Student: The target is peptidase M23 from Actinomycetes: MPRADQVLTAQEGIKLANACTTKKSDPSWHWMGNYGSVYDVVNVANSRGVGVGGLVTIPNASGGGLIPTFMYY

The starting nanobody, numbered sequentially along its chain, is: EVQLLESGGGEVQPGGSLRLSCAASGFTFSKSLMSWYRQAPGKQREWVSTIANNGYAIYAESVKGRFTISRDNAKNTLYLQMSSLRAEDTAVYYCAKIAPYVKSLDDLQANVDYWGQGTLVTVKP

Predicted complex (target, then binder):
Amino acid sequence: MPRADQVLTAQEGIKLANACTTKKSDPSWHWMGNYGSVYDVVNVANSRGVGVGGLVTIPNASGGGLIPTFMYY
Amino acid sequence: EVQLLESGGGEVQPGGSLRLSCAASGFTFSKSLMSWYRQAPGKQREWVSTIANNGYAIYAESVKGRFTISRDNAKNTLYLQMSSLRAEDTAVYYCAKIAPYVKSLDDLQANVDYWGQGTLVTVKP
């Protein structure tokens, strides 16, 4: 699980999302780290099939344009 | 219907501690993403902390190391343990149920499904 202050590339986030141990029948919110653009967040979400209904970001939490992200899978 | 009811606010000296509670009903609390927000007089509502249903939490920089968010899924209750309180922490604190999707990355309140009524925390000067 990423540190609360950890910044990930899209590739790192994709690897994290695809290493999931959570059962599809019992999904959970996962901390996905911080990303430099919404494009990176969308690429990670798409890699696991997470739609907008399973995506939450906390805008401005870091103040540097970084995007703290949770996903439901 | 969804209800979020905060309690535990009050007056405290600088350096003091308070624990806020939020009793939740009307939704599956154990599958929710929950947050605390606060609004100081004359300021915009600001994010404080978010906790996932498994207990993993992130915090605003201004409260890291002083505040601890927690949840009891069996009791449908969200908590905020505040310590080392400062005058700048004076605000109305709101429990928030987070919407499961992002409408706008530039609009913090766009991600909140439901707000509680708020509980006032006053840190004496």
């Amino acid at each position: 699980m990423p540190r609360a202050d950890q910044v990930l590339t899209a590739q790192e986030g994709i690897k994290l999302a695809n290493a999931c141990t959570t059962k599809k029948s019992d999904p959970s919110w996962h901390w996905m780290g911080n990303y430099g653009s919404v494009y990176d967040v969308v690429n990670v979400a798409n890699s696991r099939g997470v739609g907008v209904g399973g995506l939450v970001t906390i805008p401005n939490a870091s103040g540097g344009g970084l995007i703290p992200t949770f996903m439901y899978y | 219907e969804v209800q979020l009811l905060e309690s535990g606010g009050g007056e405290v000296q600088p350096g003091g501690s308070l624990r806020l509670s939020c009793a939740a009903s009307g939704f599956t609390f154990s599958k929710s993403l929950m947050s605390w927000y606060r609004q100081a007089p004359g300021k915009q509502r600001e994010w404080v902390s978010t906790i996932a249903n498994n207990g993993y939490a992130i915090y605003a920089e201004s409260v890291k190391g002083r505040f601890t968010i927690s949840r009891d899924n069996a009791k449908n209750t969200l908590y905020l343990q505040m310590s080392s309180l400062r005058a700048e922490d004076t605000a109305v604190y709101y429990c928030a149920k987070i919407a499961p999707y992002v409408k706008s990355l530039d609009d913090l309140q766009a991600n909140v499904d439901y707000w509680g009524q708020g509980t006032l925390v006053t840190v004496k000067p």

Tutor: All structures and outcomes here are computed predictions, untested by experiment.

Student: What happens with the binder substitutions K31→D, A52→W, Y56→M and P100→K?

Tutor: The modelled interface deteriorates sharply, so the starting sequence remains the working design. Originally, binder K31, A52 and P100 all touch target W29, while Y56 lies against target M1 and W31. The mutant cannot be placed reliably. A tryptophan may crowd the space that alanine fills, but no single substitution can be blamed.

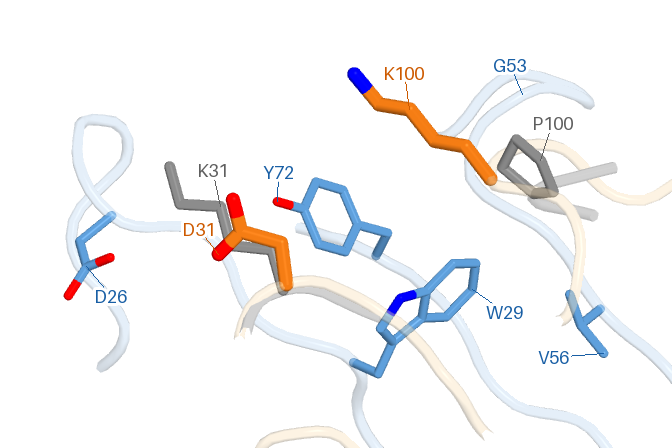
P100→K and K31→D are overlaid on the earlier pose near target D26, W29 and G53, with old side chains gray, new ones orange and target residues blue. Only one of the repeated predictions is pictured each time, with dashes for its possible hydrogen bonds; the text goes by what most predictions agree on, which may be fewer bonds.

Student: How about I58→T with L105→I?

Tutor: That pair is predicted to bind far more weakly. Binder I58, in CDR2, rests against target A4, W31 and F70, whereas L105 only grazes target V38. No dependable pose emerges afterward, though putting a smaller, polar threonine on that hydrophobic patch is a plausible cause.

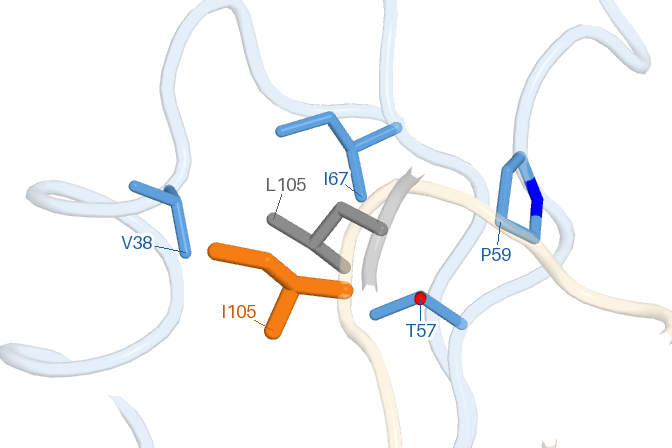
L105→I is overlaid on the earlier pose near target V38, T57 and P59.

Student: And P100→G alone?

Tutor: The score is essentially unchanged, and the working design keeps proline. This CDR3 residue trades its packing against target W29 and G53 for a backbone hydrogen bond with target G54. The loss and gain may roughly cancel.

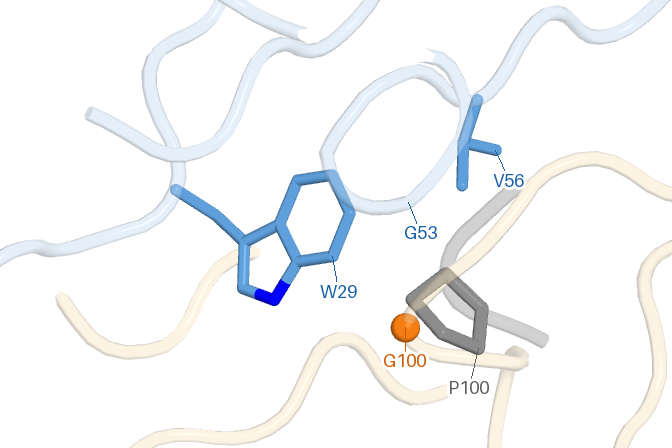
P100→G is shown with target W29, G53 and V56.

Student: What does Y56→F do?

Tutor: This mutant is predicted to bind more tightly and becomes the working design. The CDR2 tyrosine contacts target M1 and W31, and hydrogen-bonds to W31 and the backbone of P2 and A4. Phenylalanine gives up those bonds and nestles against M1, A4 and W31. Since only a hydroxyl is removed, this patch seems to prefer a wholly nonpolar ring.

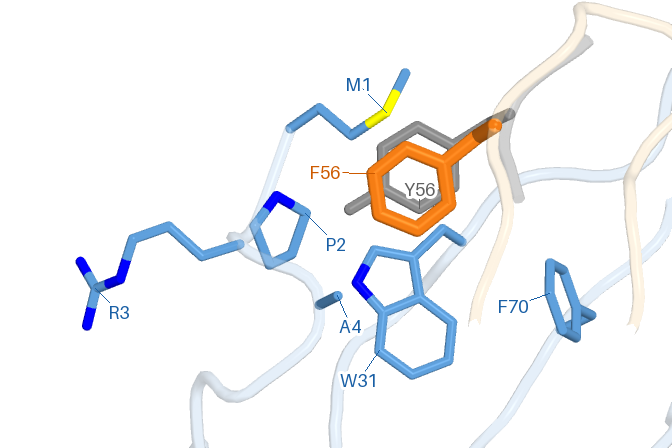
Y56→F is shown among target M1, P2, A4 and W31.

Student: What about A57→I, next door?

Tutor: It is far inferior by the score, so alanine stays. Binder A57 only brushes target A4, and with isoleucine the binder has no convincing placement. That slight contact does not explain so large a loss.

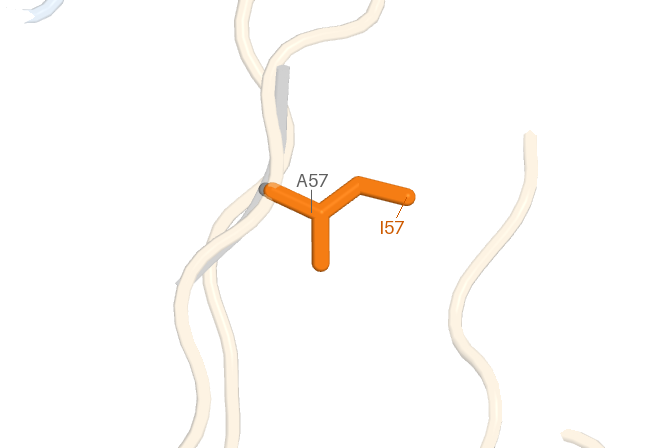
A57→I is shown with no target residue near enough to draw.

Student: How do I98→L and Y101→V fare together?

Tutor: The modelled interface improves, and both CDR3 substitutions enter the working design. Binder I98 leans on target V56, while L98 only skims target V56 and I58. Position 101 moves from touching target G53 to lying against target L55, with a hydrogen bond between their backbones. That pairing may outweigh the looser contact at 98, but the substitutions arrive together and share the credit.

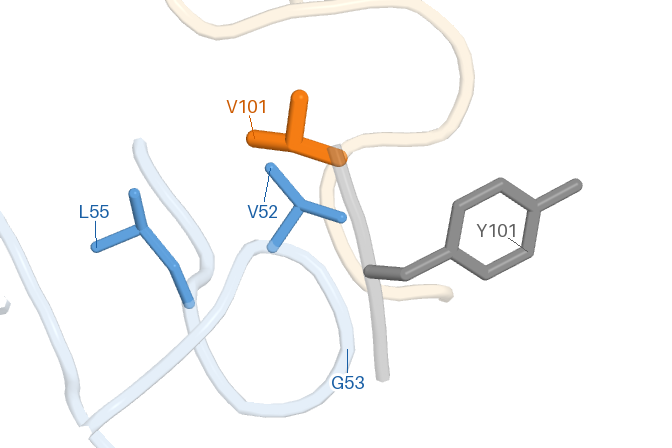
Y101→V is shown beside target V52, G53 and L55.

Student: What comes of T50→I?

Tutor: Predicted binding is weaker, so threonine stays. Both side chains sit against target I58 and F70, and the mutant even adds a contact between binder F56 and target F70. The contacts leave the decline unexplained, though isoleucine may be too bulky here.

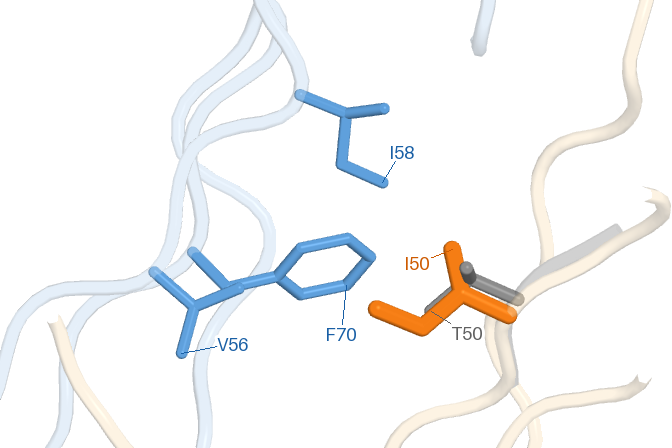
T50→I is shown with target V56, I58 and F70.

Student: And F56→H?

Tutor: The modelled interface deteriorates greatly. Histidine still meets target M1 and W31 but loses phenylalanine's contact with A4. Its smaller, more polar ring probably suits this patch poorly, which agrees with phenylalanine also outperforming tyrosine.

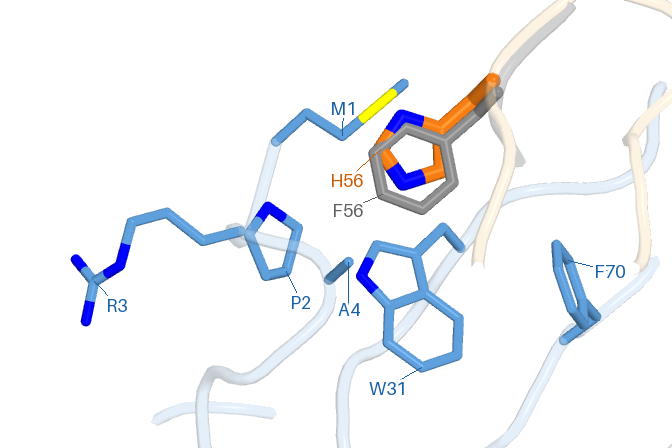
F56→H is shown among target M1, A4 and W31.

Student: What if L33→Y, F56→W, L98→V and Q109→A are combined?

Tutor: The mutant is predicted to bind much more weakly. In the working design, L33 of CDR1 fits against target W29, V56 and F70, and F56 covers target M1, A4 and W31. Binder L98 and Q109 make only glancing contacts. Larger aromatics at 33 and 56 could overfill their sites, but without a trustworthy pose for the mutant, that is conjecture.

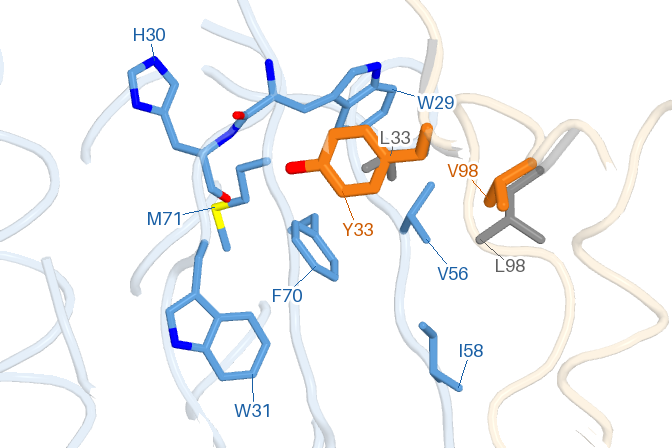
L33→Y and L98→V are overlaid on the earlier pose near target W29, V56, I58 and F70.

Student: How does F56→H do alongside I58→A?

Tutor: By the score, it is far inferior. Histidine now touches only target M1, and alanine keeps target W31 and F70 but loses A4. New contacts from binder W47 to target P68 and from binder K64 to target D5 do not compensate. Shrinking both side chains probably leaves the patch around target W31 poorly covered.

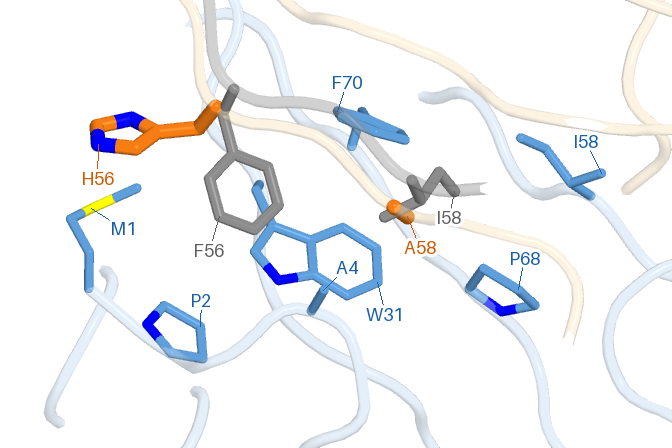
Binder F56→H and I58→A are shown with target M1, A4, W31 and F70.

Student: What about I58→V with A110→L?

Tutor: Predicted binding weakens greatly. Valine retains isoleucine's partners, target A4, W31 and F70, and leucine, like alanine, only grazes target T57, I58 and P59. The contacts therefore offer no explanation. Valine may fill its site less completely, or leucine may fit awkwardly.

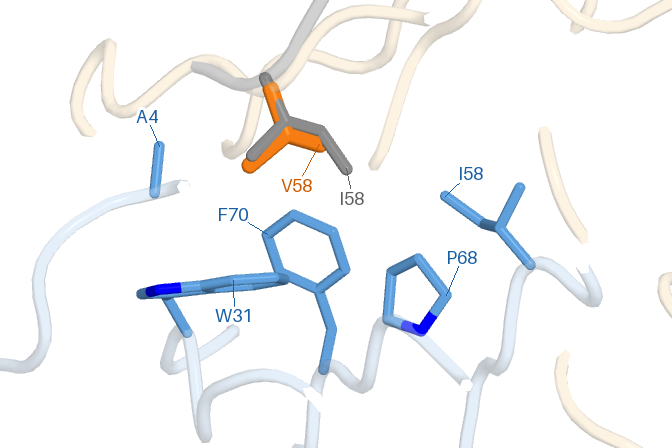
Binder I58→V is shown against target A4, W31 and F70.

Student: And F56→H with V101→Y?

Tutor: The modelled interface deteriorates markedly. Histidine again loses target A4. Tyrosine keeps the backbone hydrogen bond with target L55 but not valine's packing against it, while binder A52 gains contact with target W29. F56→H is very costly alone, so it may account for much of this loss.

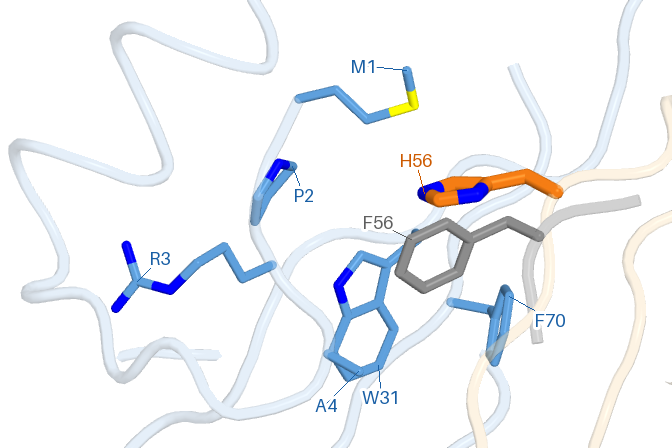
F56→H is shown near target M1, A4, W31 and F70.

Student: What does T50→S give?

Tutor: It gives a mutant that is inferior by the score. Serine loses target F70 and scarcely reaches target I58, although binder L98 settles against target V56 and I58. With both serine and isoleucine falling short, threonine's intermediate size seems to fit best.

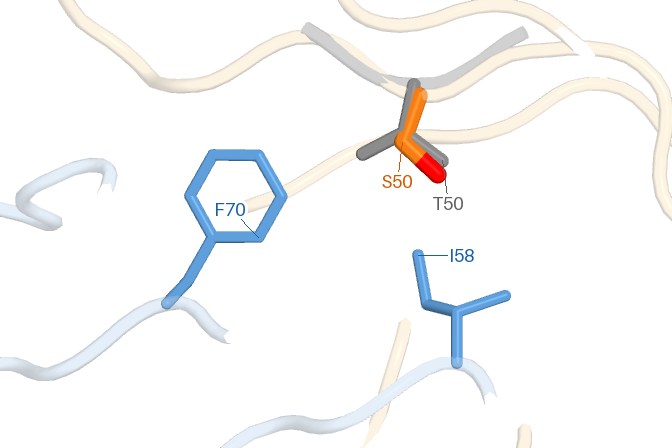
T50→S is shown beside target I58 and F70.

Student: How about N53→D, P100→G, V101→G and A110→S?

Tutor: This mutant is predicted to bind more tightly, and all four substitutions join the working design. Aspartate keeps asparagine's hydrogen bond to the backbone of target W29 and adds packing against S28 and W29. The two glycines touch the target only lightly, giving up proline's packing on target G53 and valine's bond and packing with target L55. Binder T50 also loses target I58.

However, where A110 hardly made contact, serine pairs its backbone with that of target T57, makes a further hydrogen bond to that backbone and rests against target I58. Flexible glycines might let CDR3 settle along this strand, but the gain cannot be assigned to one substitution.

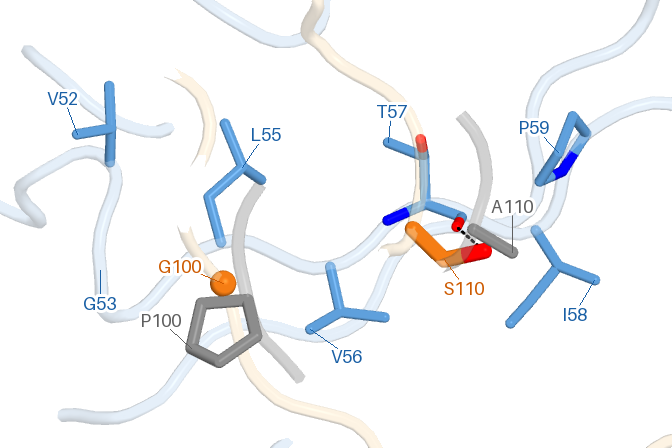
P100→G and A110→S are shown with target G53, L55, T57 and I58.

Student: What happens with K31→H, L33→W, D53→L and I58→F?

Tutor: The modelled interface deteriorates severely. Beforehand, binder K31 forms a salt bridge with target D26 and hydrogen-bonds to P27 and W29. Binder D53 also bonds to W29, while binder L33 and I58 both touch target F70. The mutant's position is uncertain, so lost charge pairing and crowding by the larger rings are only possible causes.

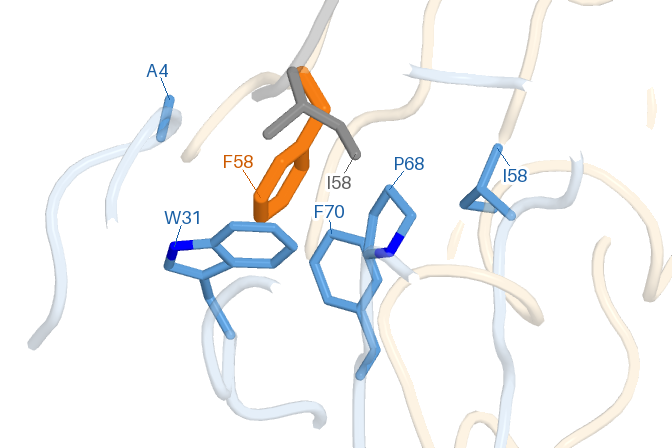
Binder I58→F is overlaid on the earlier pose near target A4, W31 and F70.

Student: And A57→Y with S110→R?

Tutor: The pair is predicted to bind more weakly. Tyrosine, like alanine, merely brushes target A4. Arginine finds no lasting partner, losing serine's hydrogen bonds to target T57 and its contact with target I58. That loss plausibly matters, even though binder F56 gains target F70 and binder G100 gains a backbone bond with target G53. Tyrosine may contribute too.

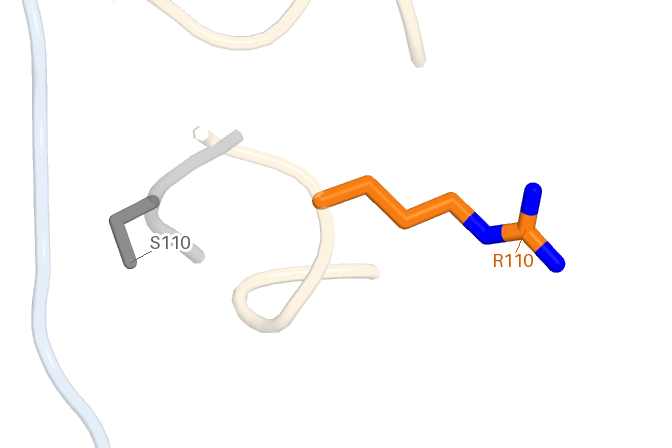
S110→R is shown with the old binder overlaid on the new pose and no target residue near enough to draw.

Student: How do K31→R and I58→V fare?

Tutor: They are far inferior by the score. Arginine preserves the salt bridge with target D26 and the bond to P27, but loses the backbone bond to W29. Valine keeps target A4, W31 and F70. Elsewhere, binder D53 loses target S28, while binder V102 and L108 gain target V52 and T57, respectively. Both mutants carrying I58→V do poorly, which casts suspicion on the shorter side chain without isolating it.

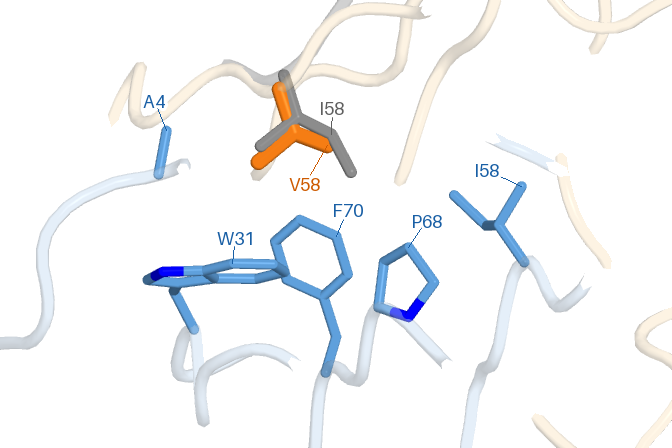
Binder I58→V is shown with target A4, W31, P68 and F70.

Student: What does A57→I do in this working design?

Tutor: The modelled interface deteriorates, and alanine stays. Either residue only skims target A4, and binder T50 regains target I58, so the contacts do not explain it. A bulky residue here might disturb the neighboring binder F56 and I58.

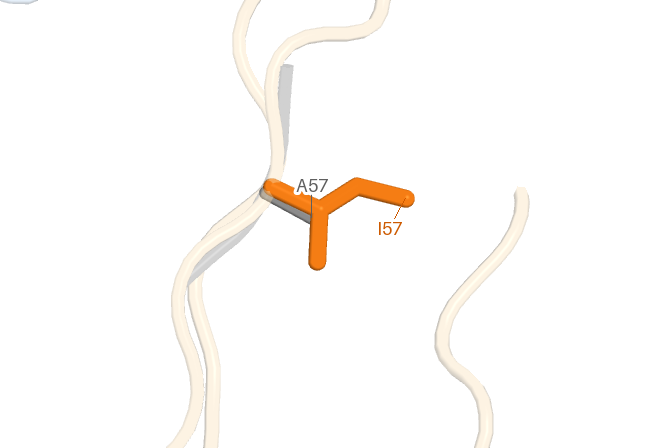
A57→I is shown without target residues, as none lies close enough.

Student: Which design is best overall?

Tutor: It is the working design carrying N53→D, Y56→F, I98→L, P100→G, Y101→G and A110→S: EVQLLESGGGEVQPGGSLRLSCAASGFTFSKSLMSWYRQAPGKQREWVSTIADNGFAIYAESVKGRFTISRDNAKNTLYLQMSSLRAEDTAVYYCAKLAGGVKSLDDLQSNVDYWGQGTLVTVKP

It is predicted to bind far more tightly than the starting nanobody, and its interface is modelled with confidence.

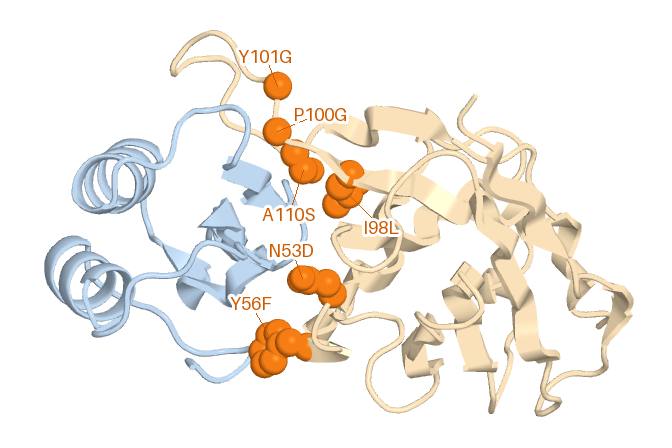
The whole final complex shows the target in pale blue and the binder in pale orange, with side chains that differ from the start as orange spheres.

Student: So what does this target want from a binder?

Tutor: The predictions favor closely fitted hydrophobic cover for target W29, W31 and F70. That means phenylalanine at binder position 56 and isoleucine at 58, supported by L33, A52 and a medium-sized threonine at 50. Binder framework residue W47 covers target I58 and A61, while in CDR3, L105 meets target V42 and L108 meets target V38 and L55.

Around that core, they favor polar anchors: binder K31 pairing with target D26, D53 bonding to the backbone of target W29, and a small serine at 110 bonding to the backbone of target T57. The support for D53, S110 and the paired glycines at 100 and 101 comes from their performance as a group.

The predictions disfavor histidine at binder position 56, bulk at 57, and either isoleucine or serine at 50. Mutants that replace binder I58, put a large aromatic at 33 or put a long side chain at 110 also fare poorly, though always alongside other substitutions.